A phenylalanine among the polar residues of a helical stretch marks our site on the target, a MoaD/ThiS family protein from Verrucomicrobiales. Every structure and binding effect here is computed, and none is measured.

The target: MVLKIILFSVLQDVAGEQQIEMEVPMCGCNVEELLQFLYGKWAELEKWDSVIRIAVEHDYVDRTFKLRDGHVVALMPPMQGG

The starting antibody Fv: VH: EVQLQESGPSLVKPSQTLSLTCSVTGDSDTSYRWSWIRKFPGNKLEYMGYIVGNGGTKYHPSLKSRISITRDTSKNQYYLQLNSVTTEDTATYYCARYVDGYWGQGTSVTVSS VL: DIVLTQSPATLSVTPGDSVSLSCRASQSISFLFHWYQQKSHESPRLLIKYLSESLSGIPSRFSGSGSGTDFTLSINSVETEDFGMYFCQQESGYPYTFGGGTKLEIK

Predicted starting complex, target first:
Amino acid sequence: MVLKIILFSVLQDVAGEQQIEMEVPMCGCNVEELLQFLYGKWAELEKWDSVIRIAVEHDYVDRTFKLRDGHVVALMPPMQGG
Amino acid sequence: EVQLQESGPSLVKPSQTLSLTCSVTGDSDTSYRWSWIRKFPGNKLEYMGYIVGNGGTKYHPSLKSRISITRDTSKNQYYLQLNSVTTEDTATYYCARYVDGYWGQGTSVTVSS
Amino acid sequence: DIVLTQSPATLSVTPGDSVSLSCRASQSISFLFHWYQQKSHESPRLLIKYLSESLSGIPSRFSGSGSGTDFTLSINSVETEDFGMYFCQQESGYPYTFGGGTKLEIK
């Protein structure tokens, strides 16, 4: 399964990239499992775990949302001042 | 050549607080997840919790009320504190760096009167 | 909690045999699954992460596979240095859990 990960704002600085294409070993992993994998690659990203917002194909989703091949996943930190 | 070493008391009385230190040499990179794991008599392993580079923590739900994992980045040290221990906390305690497989050698702790 | 059941509890083999160690999960889990080795008087050593990714320095005779609830560590042509305990671990659900272990011993 191949996903496109888009990182916003300070999350780009942690990863050093704005966009990442990523192959995940199995189909149907959910957003929580993806986040745990990403934290293994960028441990400082986990700092935002309690406040990070996730969108898939332009819609906000919860962590139980099941991912499919070709999904575009956006990770957004909380924004100060709106 | 990253090395982790646990230190602390080998004997603690029931109801006291167990305090352990993990000293890290060979790397001071804070981007890693630093974990505490314990091995009970009978070879049962329990993942106790971890601390990440910016101080965030996650704890095993059954320990959440009495565990604390902290760090001192100036000393490159990570700490485990477990309050109100009982004999069931007797175990070998390990610190480890996730997910590259660096583990300390472990420290044996007995909780006994 | 996700229970990991390892079988067999003890596996007695002659060096040169090929073996498979089983780990079964009580519910379906993701690729957040790892294998550890622990020899007598040593710390656990991570062998395989994320189902099948070998760590640097791990002999090629070790391989991991599986999906869903059934996972396998394979050792092709066991060497004398391989005897010890093997543990599986999952990080797909809280709390993170380990299997009860399989002891690999000389026959």

H: and L: mark the heavy and light chains, each numbered sequentially, and target residues have no prefix. That phenylalanine, F37, meets L:F31 and L:Y50, while H:R33 reaches Q36 and E46. Each mutant is built from and compared with the reference, the best design so far.

What happens with Y to H at positions H:50 and H:98, L to F at L:32 and Y to T at L:50?

Prediction: The mutant is predicted to bind worse. L:L32 lies against E33 and Q36, and L:Y50 against F37, while the heavy-chain tyrosines graze E46 and G40. The mutant has no reliable pose. Threonine may cover F37 poorly, but no mutation can be singled out.

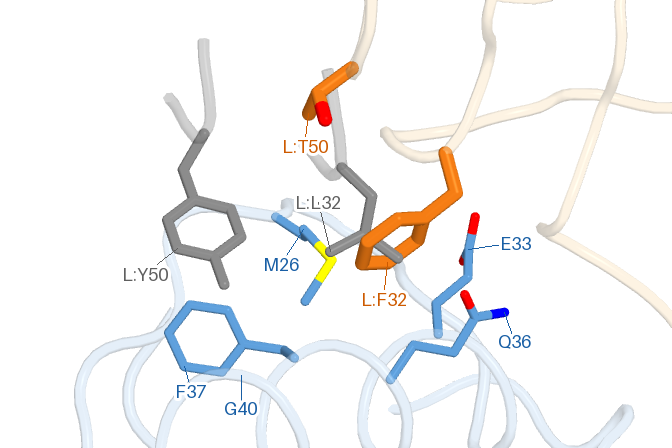
L to F at L:32 and Y to T at L:50 near E33, Q36 and F37, with old side chains gray, new ones orange and target residues blue. Here and below, any dashes link polar atoms that lie close in one sampled model; the description keeps to bonds found in a majority of the models.

How about Y to R at H:50, Y to H at H:98, Y to M at L:50 and Y to F at L:96?

Prediction: These mutations are predicted to impair binding. Three of the tyrosines only brush the target, whereas L:Y50 rests on F37. Flexible methionine may be a poor substitute for that ring, though the new contacts are uncertain.

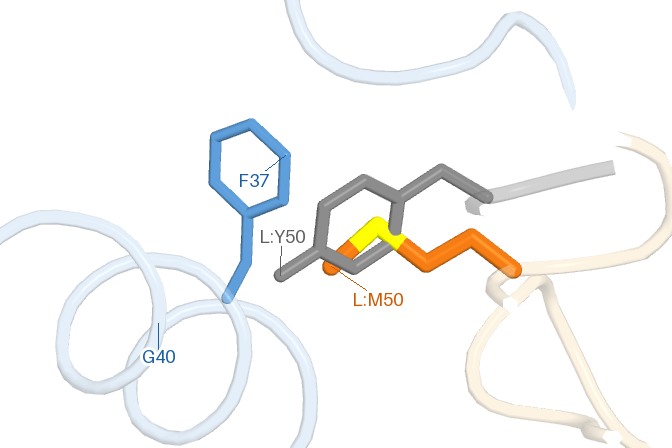
Y to M at L:50, with F37 and G40.

What of V to Y at H:52, Y to L at H:98, Y to Q at L:50 and S to M at L:92?

Prediction: The set is predicted to be damaging. It alters side chains facing E46, G40 and F37, and removes the L:S92 hydroxyl that hydrogen-bonds to E33. Without a dependable pose, the cause stays open.

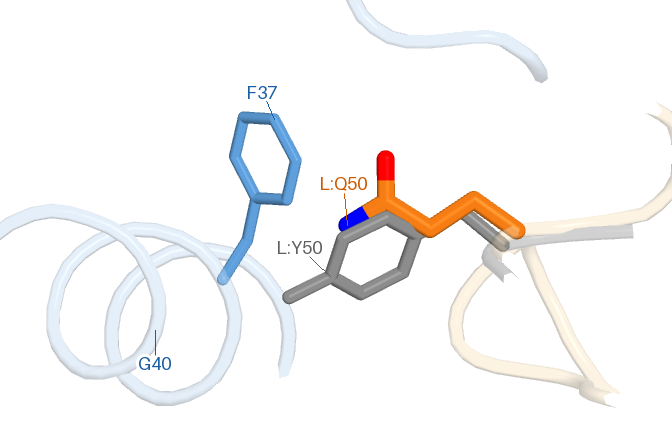
Y to Q at L:50, overlaid on the reference pose beside F37 and G40.

What does V to A at position H:52 do alone?

Prediction: Alanine is predicted to bind worse. The valine, in CDR-H2, sits against E46. The mutant cannot be placed with confidence, but a lone methyl group probably falls short of that glutamate.

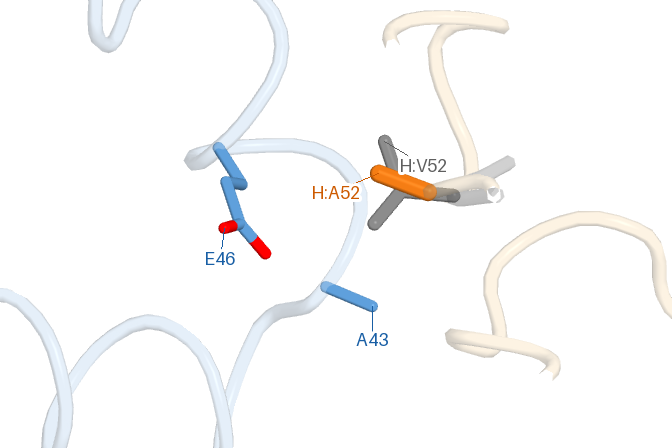
V to A at H:52, overlaid on the reference pose beside A43 and E46.

And V to M at the same position?

Prediction: This too is predicted to impair binding. Valine's contact with E46 gives way to an uncertain pose. Since shorter and longer side chains both lose, the position may need a compact one that still fills the space.

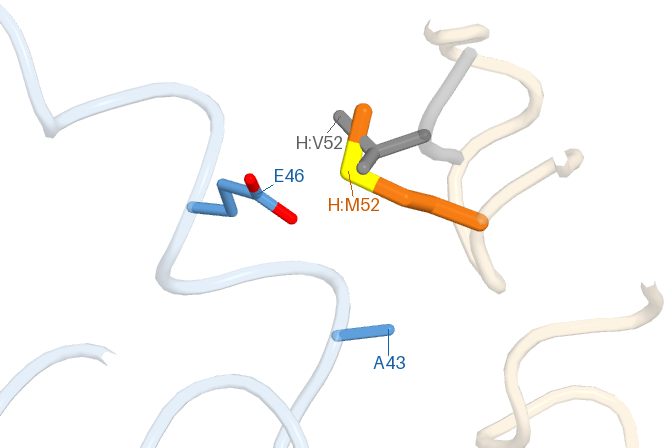
V to M at H:52, with A43 and E46.

What follows from Y to L at H:98, S to R at L:30, Y to Q at L:94 and Y to N at L:96?

Prediction: The combination is predicted to bind worse. L:S30 hydrogen-bonds to E33, while the tyrosines touch the target lightly at most. Arginine could in principle pair with E33, but no trustworthy pose supports that. The starting design remains the reference.

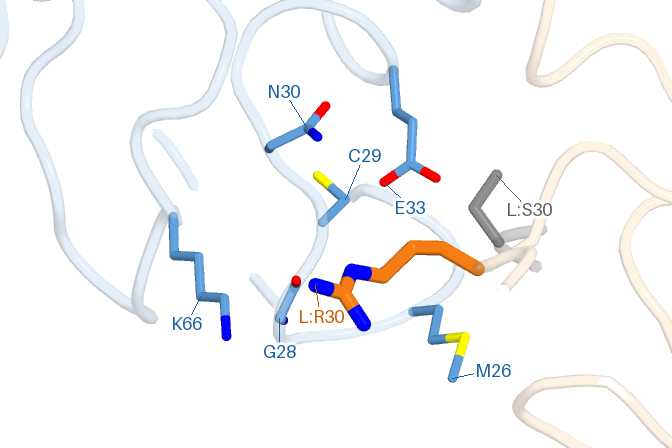
S to R at L:30, with M26, C29 and E33.

Where do W to Y at H:34 and E to L at L:91 take us?

Prediction: The pair is predicted to improve binding, and this mutant becomes the reference. Neither position contacts the target steadily, before or after. Elsewhere, H:Y98 gains a hydrogen bond to the Q36 backbone and L:L51 meets M26, so the effect may be indirect, through how the loops are supported.

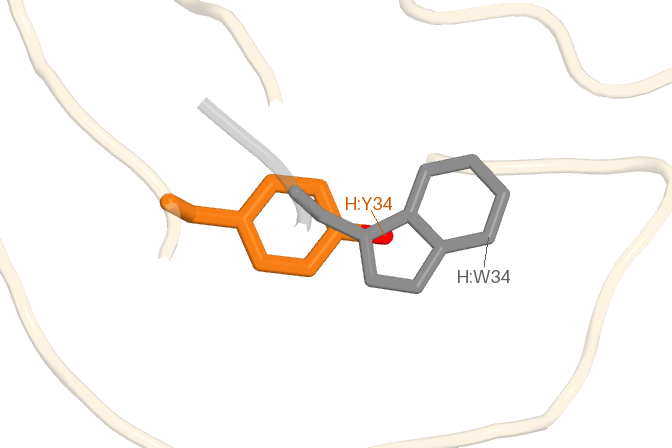
W to Y at H:34, with no target residue near enough to draw.

What about F to L at position L:31?

Prediction: Leucine is predicted to be damaging. The phenylalanine, in CDR-L1, nestles among V24, P25, C29 and F37. The new pose is unreliable, but a smaller, branched side chain plausibly cannot span this nonpolar patch.

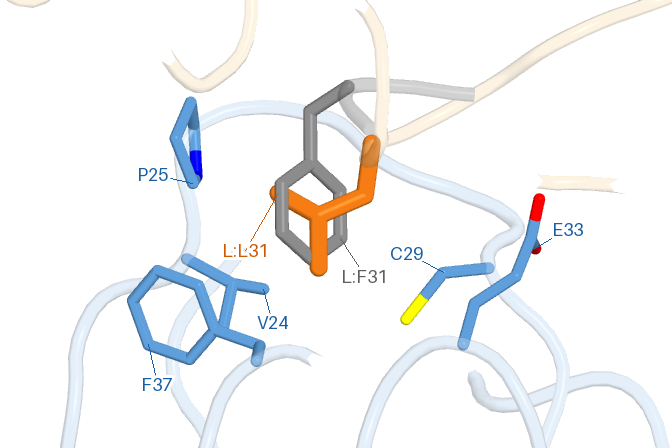
F to L at L:31, with V24, P25, C29 and F37.

And F to W at L:31?

Prediction: Tryptophan is also predicted to bind worse, with no settled pose on that patch. Being aromatic is apparently not enough, and the space seems sized for a single ring.

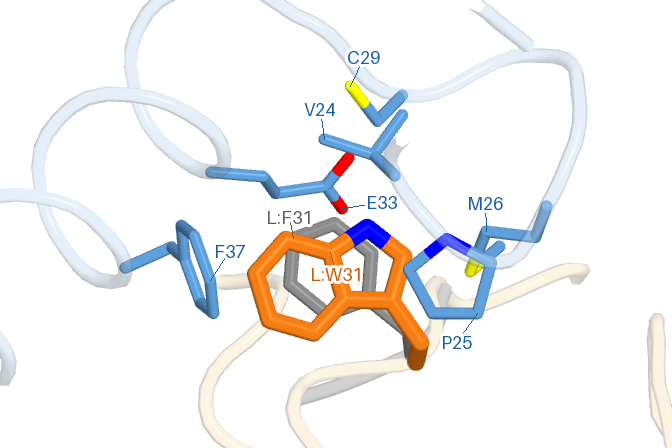
F to W at L:31, with V24, P25, M26, C29 and F37.

How do L to R at L:32 and Y to T at L:96 fare?

Prediction: They are predicted to impair binding severely. L:L32 now touches E33, Q36 and F37, while L:Y96 skims Q36. No convincing pose emerges. Burying a long, charged side chain against the helix may be costly despite nearby E33, although the threonine could contribute.

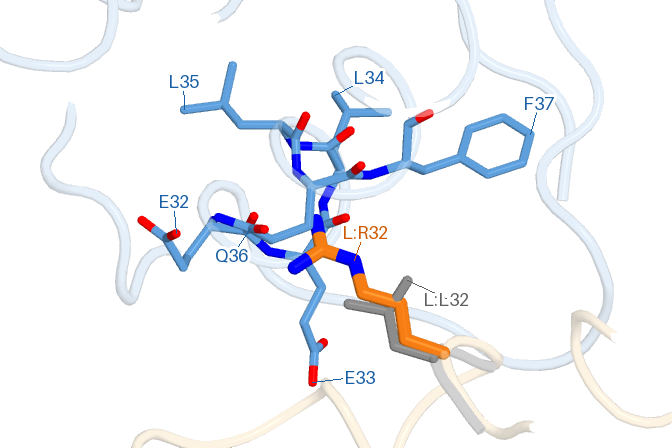
L to R at L:32, overlaid on the reference pose beside E33, Q36 and F37.

What comes of S to R at position L:54?

Prediction: It is predicted to be tolerated, with binding about unchanged. Neither side chain makes lasting contact from this CDR-L2 position, which probably explains the indifference. The reference keeps serine.

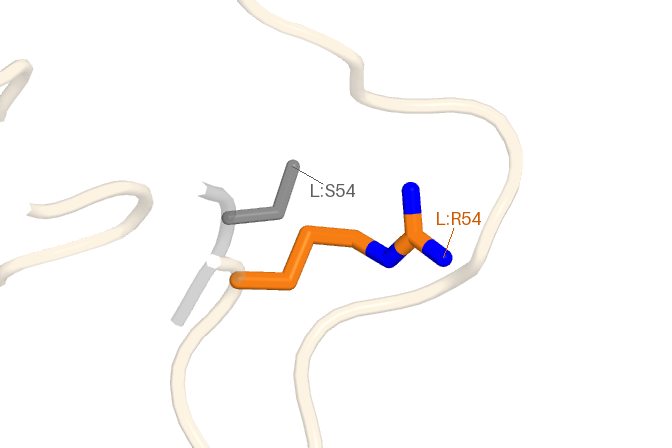
S to R at L:54, with no target residue near enough to draw.

What would you expect of Y to W at position L:50?

Prediction: This mutant is predicted to bind far better and becomes the reference. Tryptophan lies on F37 as tyrosine does, and its broader ring system probably covers it more fully. H:Y98 also gains a hydrogen bond to Q36, while H:V99 eases away from G40 and L:L32 from F37.

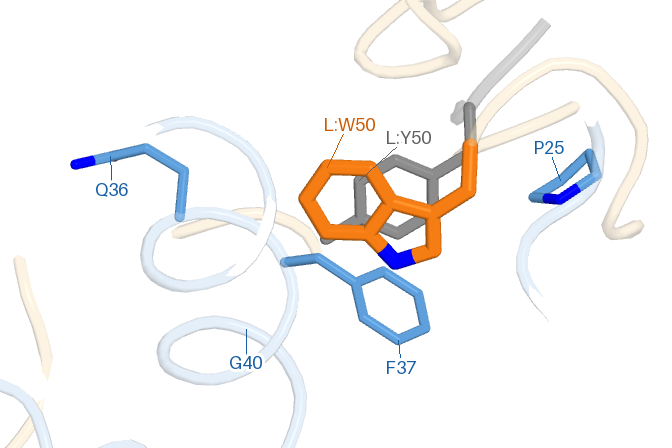
Y to W at L:50, with P25, Q36, F37 and G40.

How does R to K at position H:33 turn out?

Prediction: Lysine is predicted to be highly damaging. The arginine, in CDR-H1, hydrogen-bonds to Q36 and forms a salt bridge with E46. Lysine keeps the charge but yields no credible pose, suggesting that serving both partners takes arginine's forked guanidinium group.

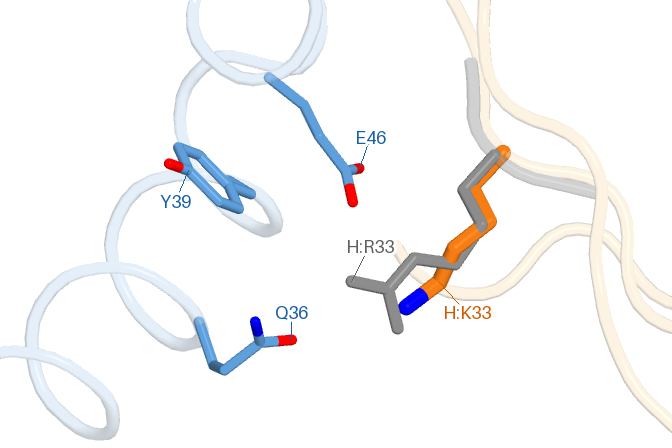
R to K at H:33, overlaid on the reference pose beside Q36, Y39 and E46.

What happens with V to P at H:52, G to N at H:56, S to V at L:52 and Y to L at L:94?

Prediction: Together they are predicted to be advantageous, and all four enter the reference. H:P52, compact like valine, stays against E46, and L:V52 reaches P25 where serine has no steady contact. H:56 and L:94 remain without stable partners. H:N54 gains a hydrogen bond to the E46 backbone, while those from H:Y98 and L:Y96 to the Q36 side chain, and from L:S92 to E33, disappear. No single mutation can claim the gain.

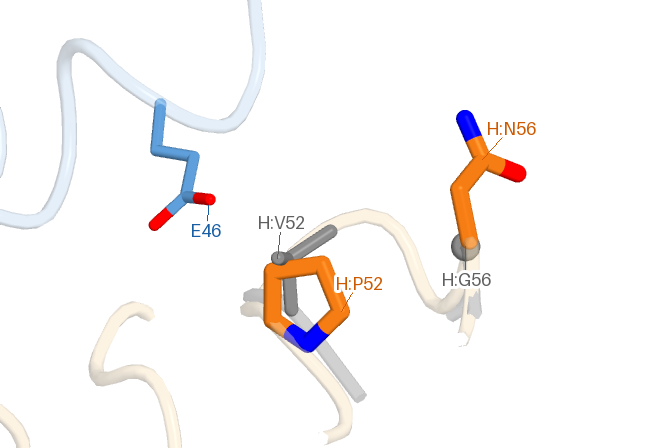
V to P at H:52 and G to N at H:56, with E46.

What of V to G at H:99 with S to T at L:92?

Prediction: The mutant is predicted to bind about equally well, and the reference stands. Before and after, H:99 only grazes G40 and L:92 only grazes E33. L:S30 loses its hydrogen bond to E33 at no evident net cost.

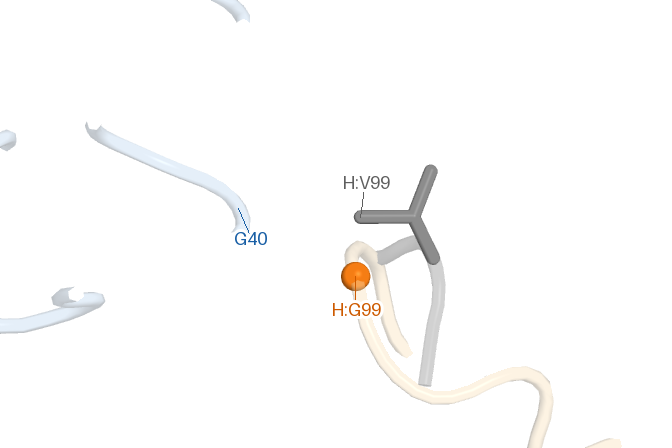
V to G at H:99, with G40.

That reference is the best design overall, carrying H:Y34, H:P52, H:N56, L:W50, L:V52, L:L91 and L:L94. It is predicted to bind far better than the start, with moderate confidence in its modelled interface.

Its sequence: VH: EVQLQESGPSLVKPSQTLSLTCSVTGDSDTSYRYSWIRKFPGNKLEYMGYIPGNGNTKYHPSLKSRISITRDTSKNQYYLQLNSVTTEDTATYYCARYVDGYWGQGTSVTVSS VL: DIVLTQSPATLSVTPGDSVSLSCRASQSISFLFHWYQQKSHESPRLLIKWLVESLSGIPSRFSGSGSGTDFTLSINSVETEDFGMYFCQQLSGLPYTFGGGTKLEIK

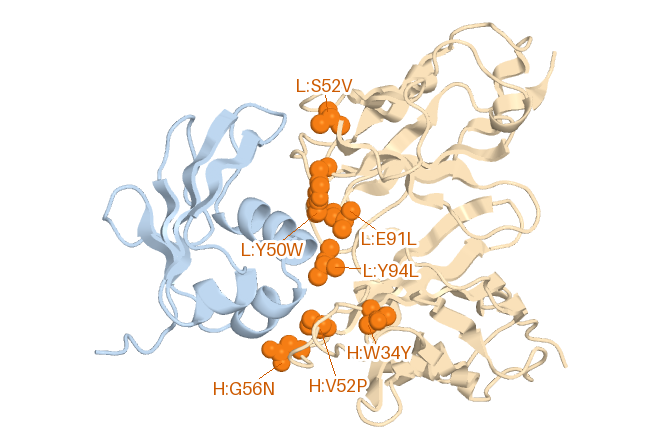
The whole complex, with the target pale blue, the binder pale orange and mutated side chains as orange spheres.

So what does this target want? On its nonpolar side, the predictions favor fitted aromatics: tryptophan at L:50 over F37, and phenylalanine at L:31 between F37 and the loop around P25. On its polar side, they favor arginine at H:33 linking Q36 and E46, with compact valine or proline at H:52. H:Y98 and H:N54 add hydrogen bonds to the target backbone, and leucine at L:32 lies along the helix. Apart from L:W50, the retained mutations are supported only as groups.

The predictions disfavor lysine at H:33, leucine or tryptophan at L:31, and alanine or methionine at H:52. Less certainly, since other mutations accompany them, they also argue against arginine at L:32 and against giving up the ring at L:50.